The binder covered a largely helical face of a RelE/ParE family toxin from a Verrucomicrobiaceae type II toxin-antitoxin system, a surface where hydrophobic side chains lay among charged, mostly acidic ones. All structures and binding changes described here were computed, and none was confirmed by measurement.

Target sequence: MNEIVVLAGADTDMLRKFAELDEHSPEVADRFERDLHEALELISRHPQIGFGHLYPPYRKWSLRGWNMAIFYQPSGSRCFIHAVLDMRQAPEALQAILQARTHP

Starting minibinder, 87 residues: SELIEELKKEVERIMSDSSLSSSEKVAQIKEKFVSVKEKLESSGSSGDEDLKELKHFFYQVAAQLLDESPSNEESILDMWSMFVRVR

Computed backbone of the complex, before any changes:
């Protein structure tokens, strides 16, 4: 079971998304928060569960129903969460964000 | 709640104060959130609903502070740690 280490970029991604959803509905924000927590627990128990070839060096795990994905790197006994991004962005925008997150 | 309505007024005043730097605004807002959270926790059985309301107000304020003062990201994330987070 790997320790989850959320890096500052991913923390900010999550905070911005919670705020966006909360403006729409506090109940929707609470549901996203629960679903995100469950996904991170799954990654903690199964660090290799994410797809490893779509956005190297990251593994990607999708939050189905939210159009969001978690981008992370397992390293030893830890999983570093680098980004939590809206997948409806242009591929060039996603690649630029992820390249900037290689060194948090 | 009366505490949260007072907090909203104080946060608006701080955000509008042109004599304060962005880091001073964040520090003062953090102090107000800590104070209200402590009072709500000491009030007993009704605090859970008020603490959720405080968390949701924090989200609104945090988004605004991030947009206005990106250099304060670390301090804003530190404020967030006073609430239950996903981890």
């Amino acid at each position: 079971m790997n320790e989850i280490v959320v890096l500052a970029g991913a923390d900010t991604d999550m905070l911005r998304k919670f705020a966006e959803l909360d403006e729409h509905s506090p109940e929707v924000a609470d549901r996203f928060e629960r679903d995100l927590h469950e996904a991170l627990e799954l990654i903690s128990r199964h660090p290799q569960i994410g797809f490893g070839h779509l956005y190297p060096p990251y593994r990607k795990w999708s939050l189905r129903g939210w159009n969001m994905a978690i981008f992370y790197q397992p390293s030893g006994s830890r999983c570093f969460i680098h980004a939590v991004l809206d997948m409806r962005q242009a591929p060039e925008a996603l690649q630029a964000i992820l390249q900037a997150r290689t060194h948090p | 709640s009366e505490l949260i309505e007072e907090l909203k007024k104080e946060v608006e005043r701080i955000m509008s104060d042109s004599s304060l730097s962005s880091s001073e605004k964040v520090a003062q807002i953090k102090e107000k959130f800590v104070s209200v959270k402590e009072k709500l926790e000491s009030s007993g059985s009704s605090g859970d609903e008020d603490l959720k309301e405080l968390k949701h107000f924090f989200y609104q304020v945090a988004a605004q502070l991030l947009d206005e003062s990106p250099s304060n990201e670390e301090s804003i994330l530190d404020m967030w740690s006073m609430f239950v987070r996903v981890r």

At the start, binder helix 3 laid Y59, A62 and L66 around target L15, while W80 on helix 4 met target D11, M14, L15 and F18. Binder K55 formed salt bridges with target D30 and E33, and binder D67 with target R16. The binder's C-terminal loop also reached the target.

The predicted interaction between the target and the L66V variant suffered. On helix 3, the leucine had rested against target T12, L15 and R16, whereas the valine variant could not be placed reliably. A shorter, β-branched side chain probably reached less well and suited the helix less. The starting design remained the running best.

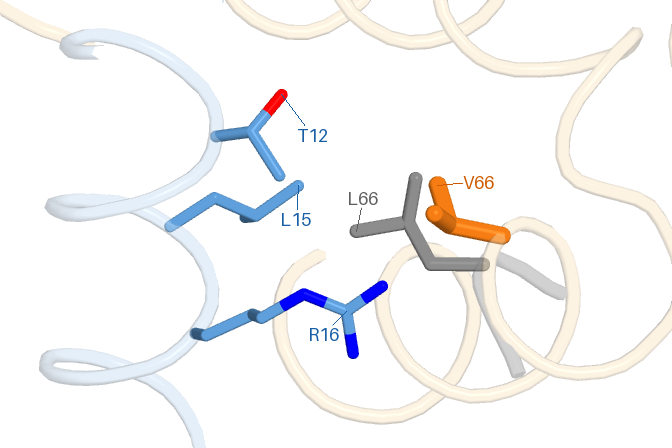
L66V, with the old side chain in gray, the new one in orange, and target T12, L15 and R16 in blue. The close-ups each come from a single predicted structure, whose polar contacts are dashed; the discussion ignores those that don't recur across predictions.

The sequence containing I4V and V86F was predicted to bind more tightly. Binder position 4, on helix 1, made no lasting target contact with either side chain. In the loop, V86 had touched target E33 and H37, while F86 settled against target M14, F18, L36 and L40. Binder Y59 lost its hydrogen bond to target E33. Covering that hydrophobic patch seemed the likely benefit, although neither mutation was tested alone. Both were carried forward.

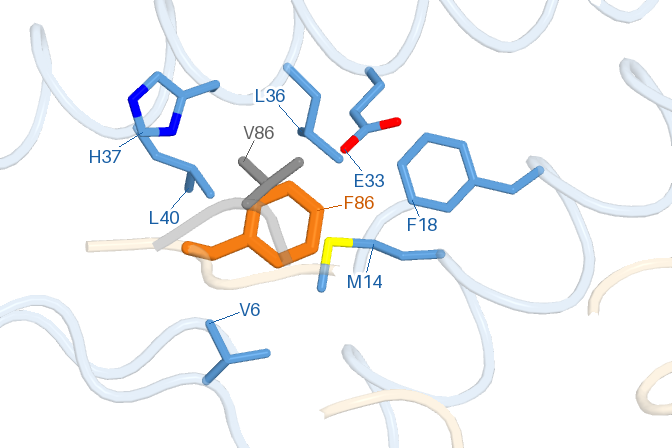
V86F among target M14, F18, E33, L36, H37 and L40.

The modeled complex suggested that Y59F loosened binding versus the running best. Either ring, projecting from helix 3, lay against target L15, F18, A19 and D22, and the hydrogen bond to target E33 was already absent. The contacts therefore did not explain the cost of removing the hydroxyl. Tyrosine stayed.

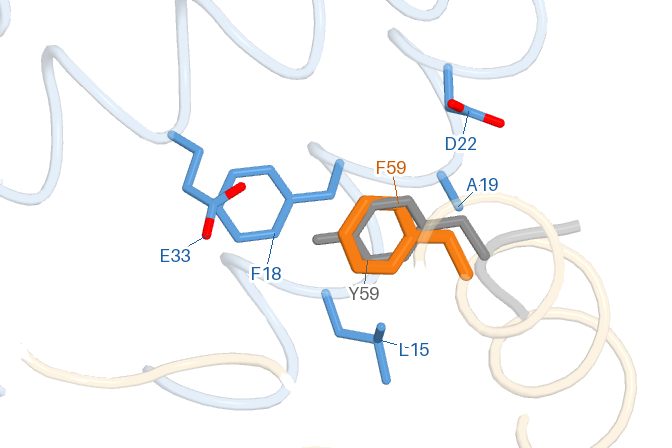
Y59F with target L15, F18, A19, D22 and E33.

With A62W, predicted affinity fell far below that of the running best. The alanine on helix 3 had sat against target L15, and with tryptophan no credible binding arrangement emerged. There was probably no room for an indole where the chains approached so closely, and the mutation was dropped.

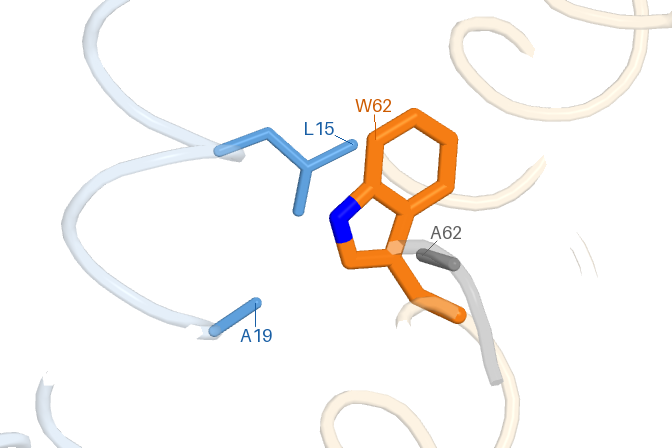
A62W beside target L15 and A19.

Calculations indicated that L77M together with F86A strongly disfavored complex formation. On helix 4, M77 kept the leucine's contact with target D11 and added T12 and L15. In the loop, A86 gave up the hydrophobic patch and only grazed target H37. Losing the ring was the more plausible cause, though the pair could not separate the two effects. Neither was kept.

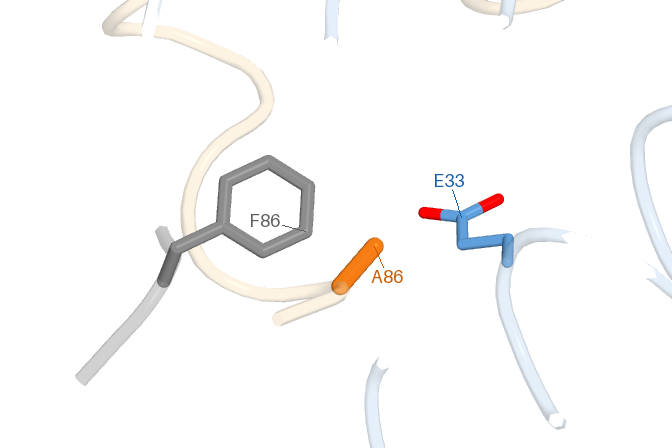
F86A near target E33, with the old binder superimposed on the new pose.

For the E73K variant, the computed result was a loss in binding relative to the running best. The glutamate on helix 4 had hydrogen-bonded to target T12, while lysine merely brushed target A8 and T12. Binder Q60 gained hydrogen bonds to target D22 and the A19 backbone, apparently without making up the difference, and lysine was rejected.

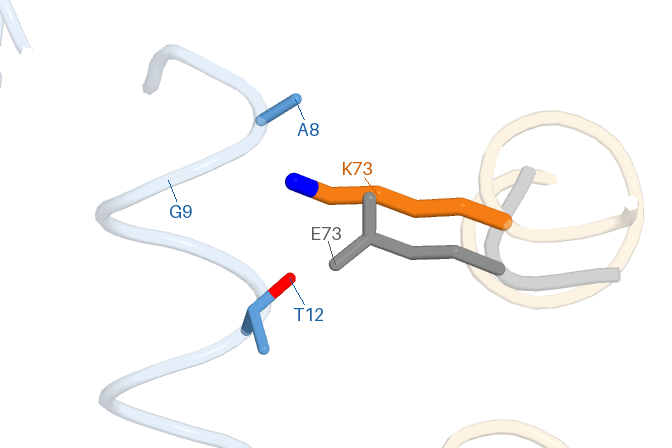
E73K with target A8, G9 and T12.

The modeled interaction with the target suffered in the L77H variant. Histidine preserved the contact with target D11 and added a hydrogen bond to it. Binder Y59 and Q60 gained hydrogen bonds to target E33 and D22, respectively, though Y59 no longer leaned on D22. The new bonds may not have repaid the cost of stripping water from polar groups. Leucine was retained.

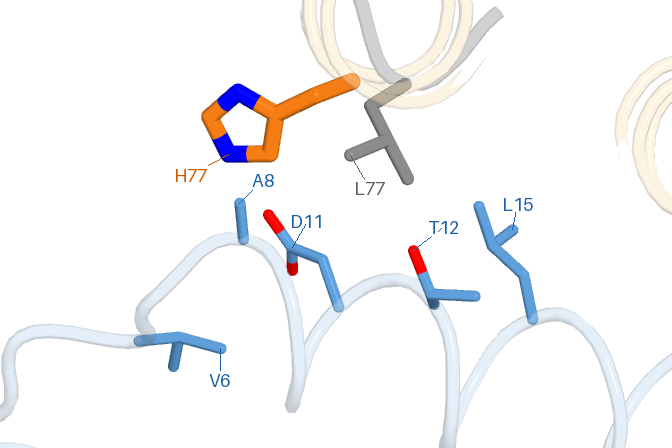
L77H with target V6, A8, D11, T12 and L15.

The sequence containing R87L was predicted to bind about as tightly as the running best. The binder's terminal arginine had only skimmed target H37, and leucine lay against target I4 instead. Meanwhile binder H56 lost a hydrogen bond to target D30. The exchange seemed to offer little net benefit and was not adopted.

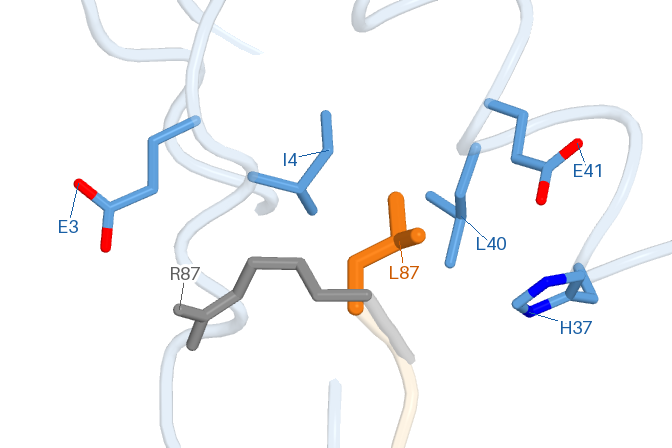
R87L with target E3, I4, H37, L40 and E41.

The model suggested that E73R tightened binding, and this variant became the running best. Arginine replaced the hydrogen bond to target T12 with close contact along target A8 and T12, while binder H56 lost its bond to target D30. Since lysine had fared worse here, positive charge alone was an unlikely explanation. Arginine's longer reach and flat guanidinium group may have fitted the surface better.

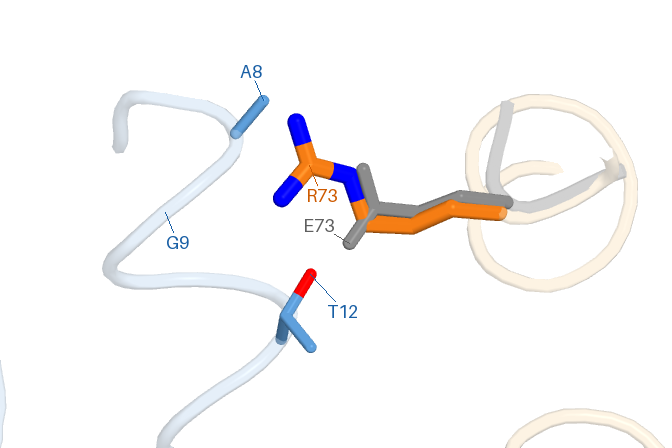
E73R with target A8, G9 and T12.

When Y59F was made on this new background, predicted affinity diminished sharply. The ring still met target F18, A19 and D22 but lost L15. Binder L66 also left target R16, and binder R73 left target T12. Binder H56 regained its bond to target D30 and binder L77 reached target A8, evidently too little compensation. The hydroxyl may have helped to seat the binder as a whole, and tyrosine again stayed.

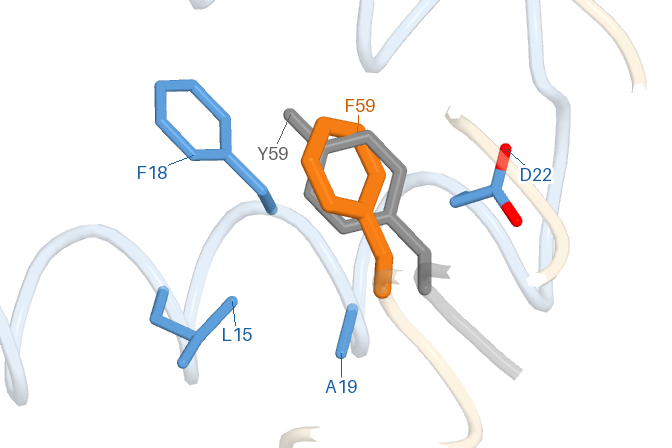
Y59F with target L15, F18, A19 and D22.

Calculations indicated that W80Y disfavored complex formation. The tryptophan on helix 4 had covered target M14, L15 and F18, and tyrosine exchanged M14 for D11. Binder H56, Y59 and Q60 gained hydrogen bonds, but Y59 drew away from target L15 and D22, and binder R73 from target T12. The broader indole probably filled this hydrophobic site better, and it was kept.

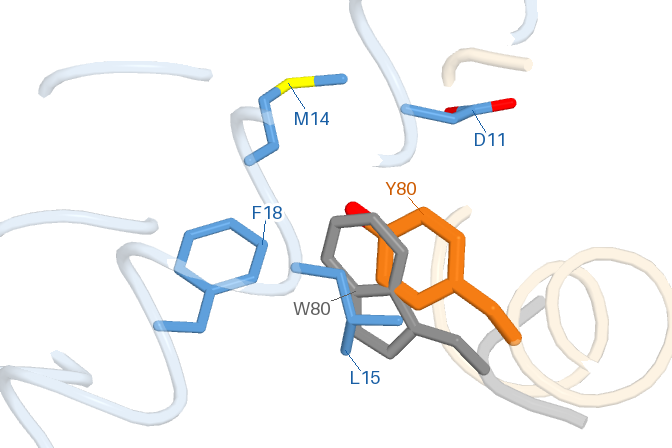
W80Y with target D11, M14, L15 and F18.

For the F86Q variant, the result was a large loss in predicted binding. In the running best, the loop phenylalanine had contacted target M14, F18, E33, L36, H37 and L40, whereas glutamine held no persistent contact. Binder V84 also left target E33, although binder R85 gained a salt bridge to target D11 and binder L77 touched target A8. This single mutation supported the idea that the ring anchored the loop, and F86 remained.

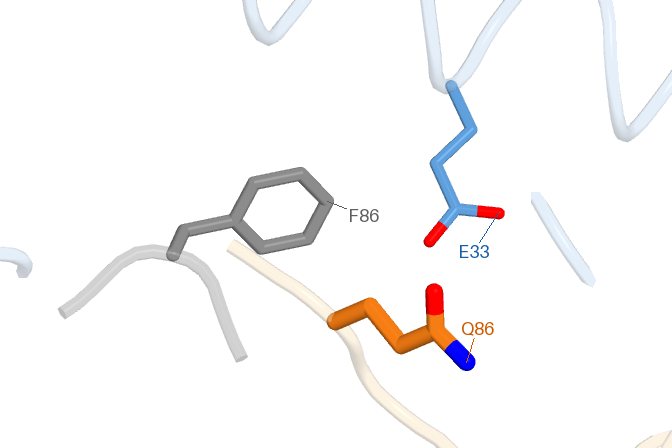
F86Q near target E33, with the old binder superimposed on the new pose.

The predicted interaction between the target and the H56F variant suffered badly. The histidine on helix 3 had both touched and hydrogen-bonded to target D22, and with phenylalanine the binder's placement became uncertain. A larger ring unable to donate that bond was probably a poor match for this acidic edge, and the variant was discarded.

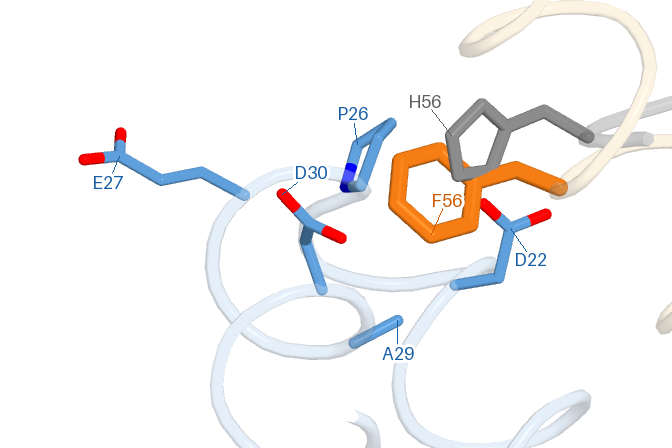
H56F with target D22, P26, E27, A29 and D30.

The sequence containing S81H bound more tightly in the calculations. The serine on helix 4 had made no consistent contact, whereas histidine reached target D11 with a hydrogen bond. Binder F58 also came against target L15. Unlike L77H, this mutation supplied a partner for the aspartate without sacrificing a hydrophobic side chain, which may explain the difference. It was carried forward.

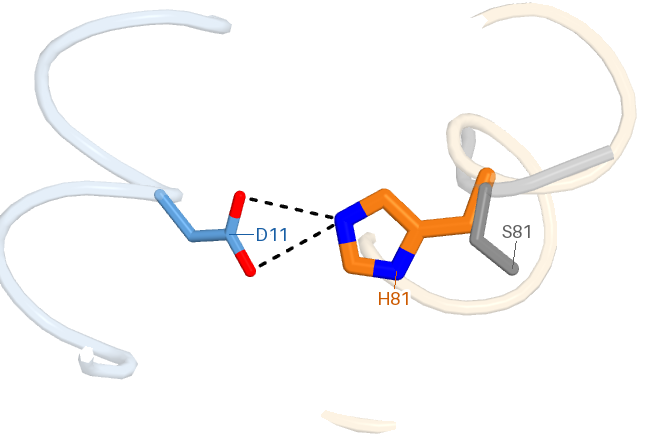
S81H beside target D11.

The modeled complex suggested that A62G left binding essentially unchanged. Glycine scarcely reached target L15, and binder K55, Y59 and L66 lost contacts with target D30, L15 and T12, respectively. New hydrogen bonds from binder Y59 to target E33, and from binder Q60 to target D22 and the A19 backbone, may have offset this. The site seemed to tolerate shrinking much better than enlargement, and alanine stayed.

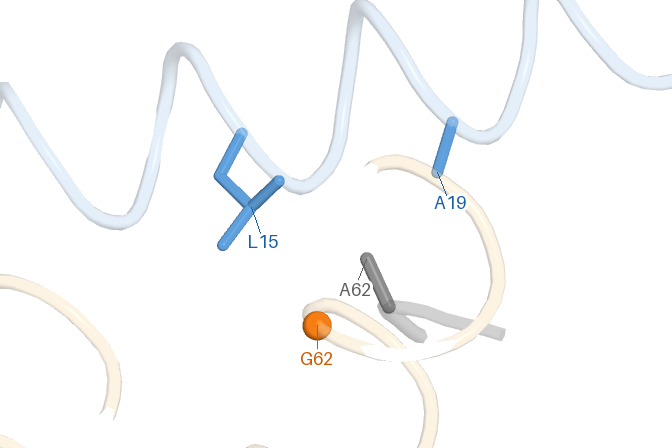
A62G beside target L15 and A19.

With M79I, predicted affinity improved over the running best, and the mutation was kept. Neither side chain at this helix 4 position stayed in touch with the target, so the contacts offered no explanation. An effect on the binder's internal packing was possible.

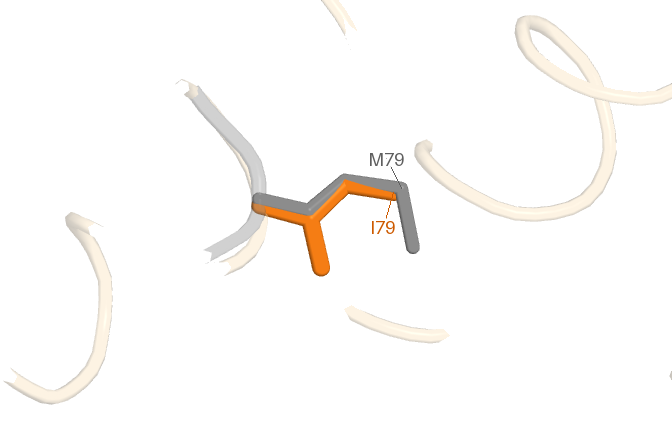
M79I, with no target residue close enough to be drawn.

The best design overall combined I4V, E73R, M79I, S81H and V86F. It was predicted to bind far better than the start, with a confidently modeled interface.

Final sequence: SELVEELKKEVERIMSDSSLSSSEKVAQIKEKFVSVKEKLESSGSSGDEDLKELKHFFYQVAAQLLDESPSNRESILDIWHMFVRFR

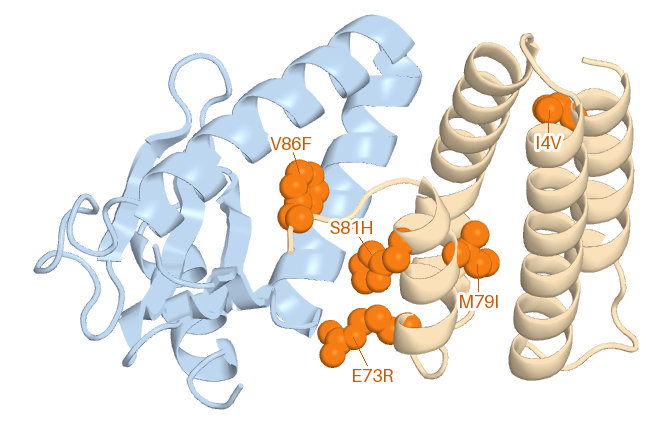
The final complex, with the target in pale blue, the binder in pale orange, and side chains that differ from the start as orange spheres.

The predictions favored a binder that covered target M14, L15, F18, L36 and L40 with large aromatics, namely Y59 with its hydroxyl, W80 and F86, supported by leucines at 66 and 77 and a small residue at 62. Around that core, they favored binder H56 and H81 as hydrogen-bond partners for target D22 and D11, and binder R73 against target A8 and T12. The salt bridges of binder K55 and D67 were present at both start and finish but were never tested by mutation, while isoleucine at 79 helped without direct contact. The binder changes to avoid, by these predictions, were bulk at 62, smaller side chains at 66 or 80, phenylalanine at 56 or 59, lysine at 73, histidine at 77 and loss of the ring at 86.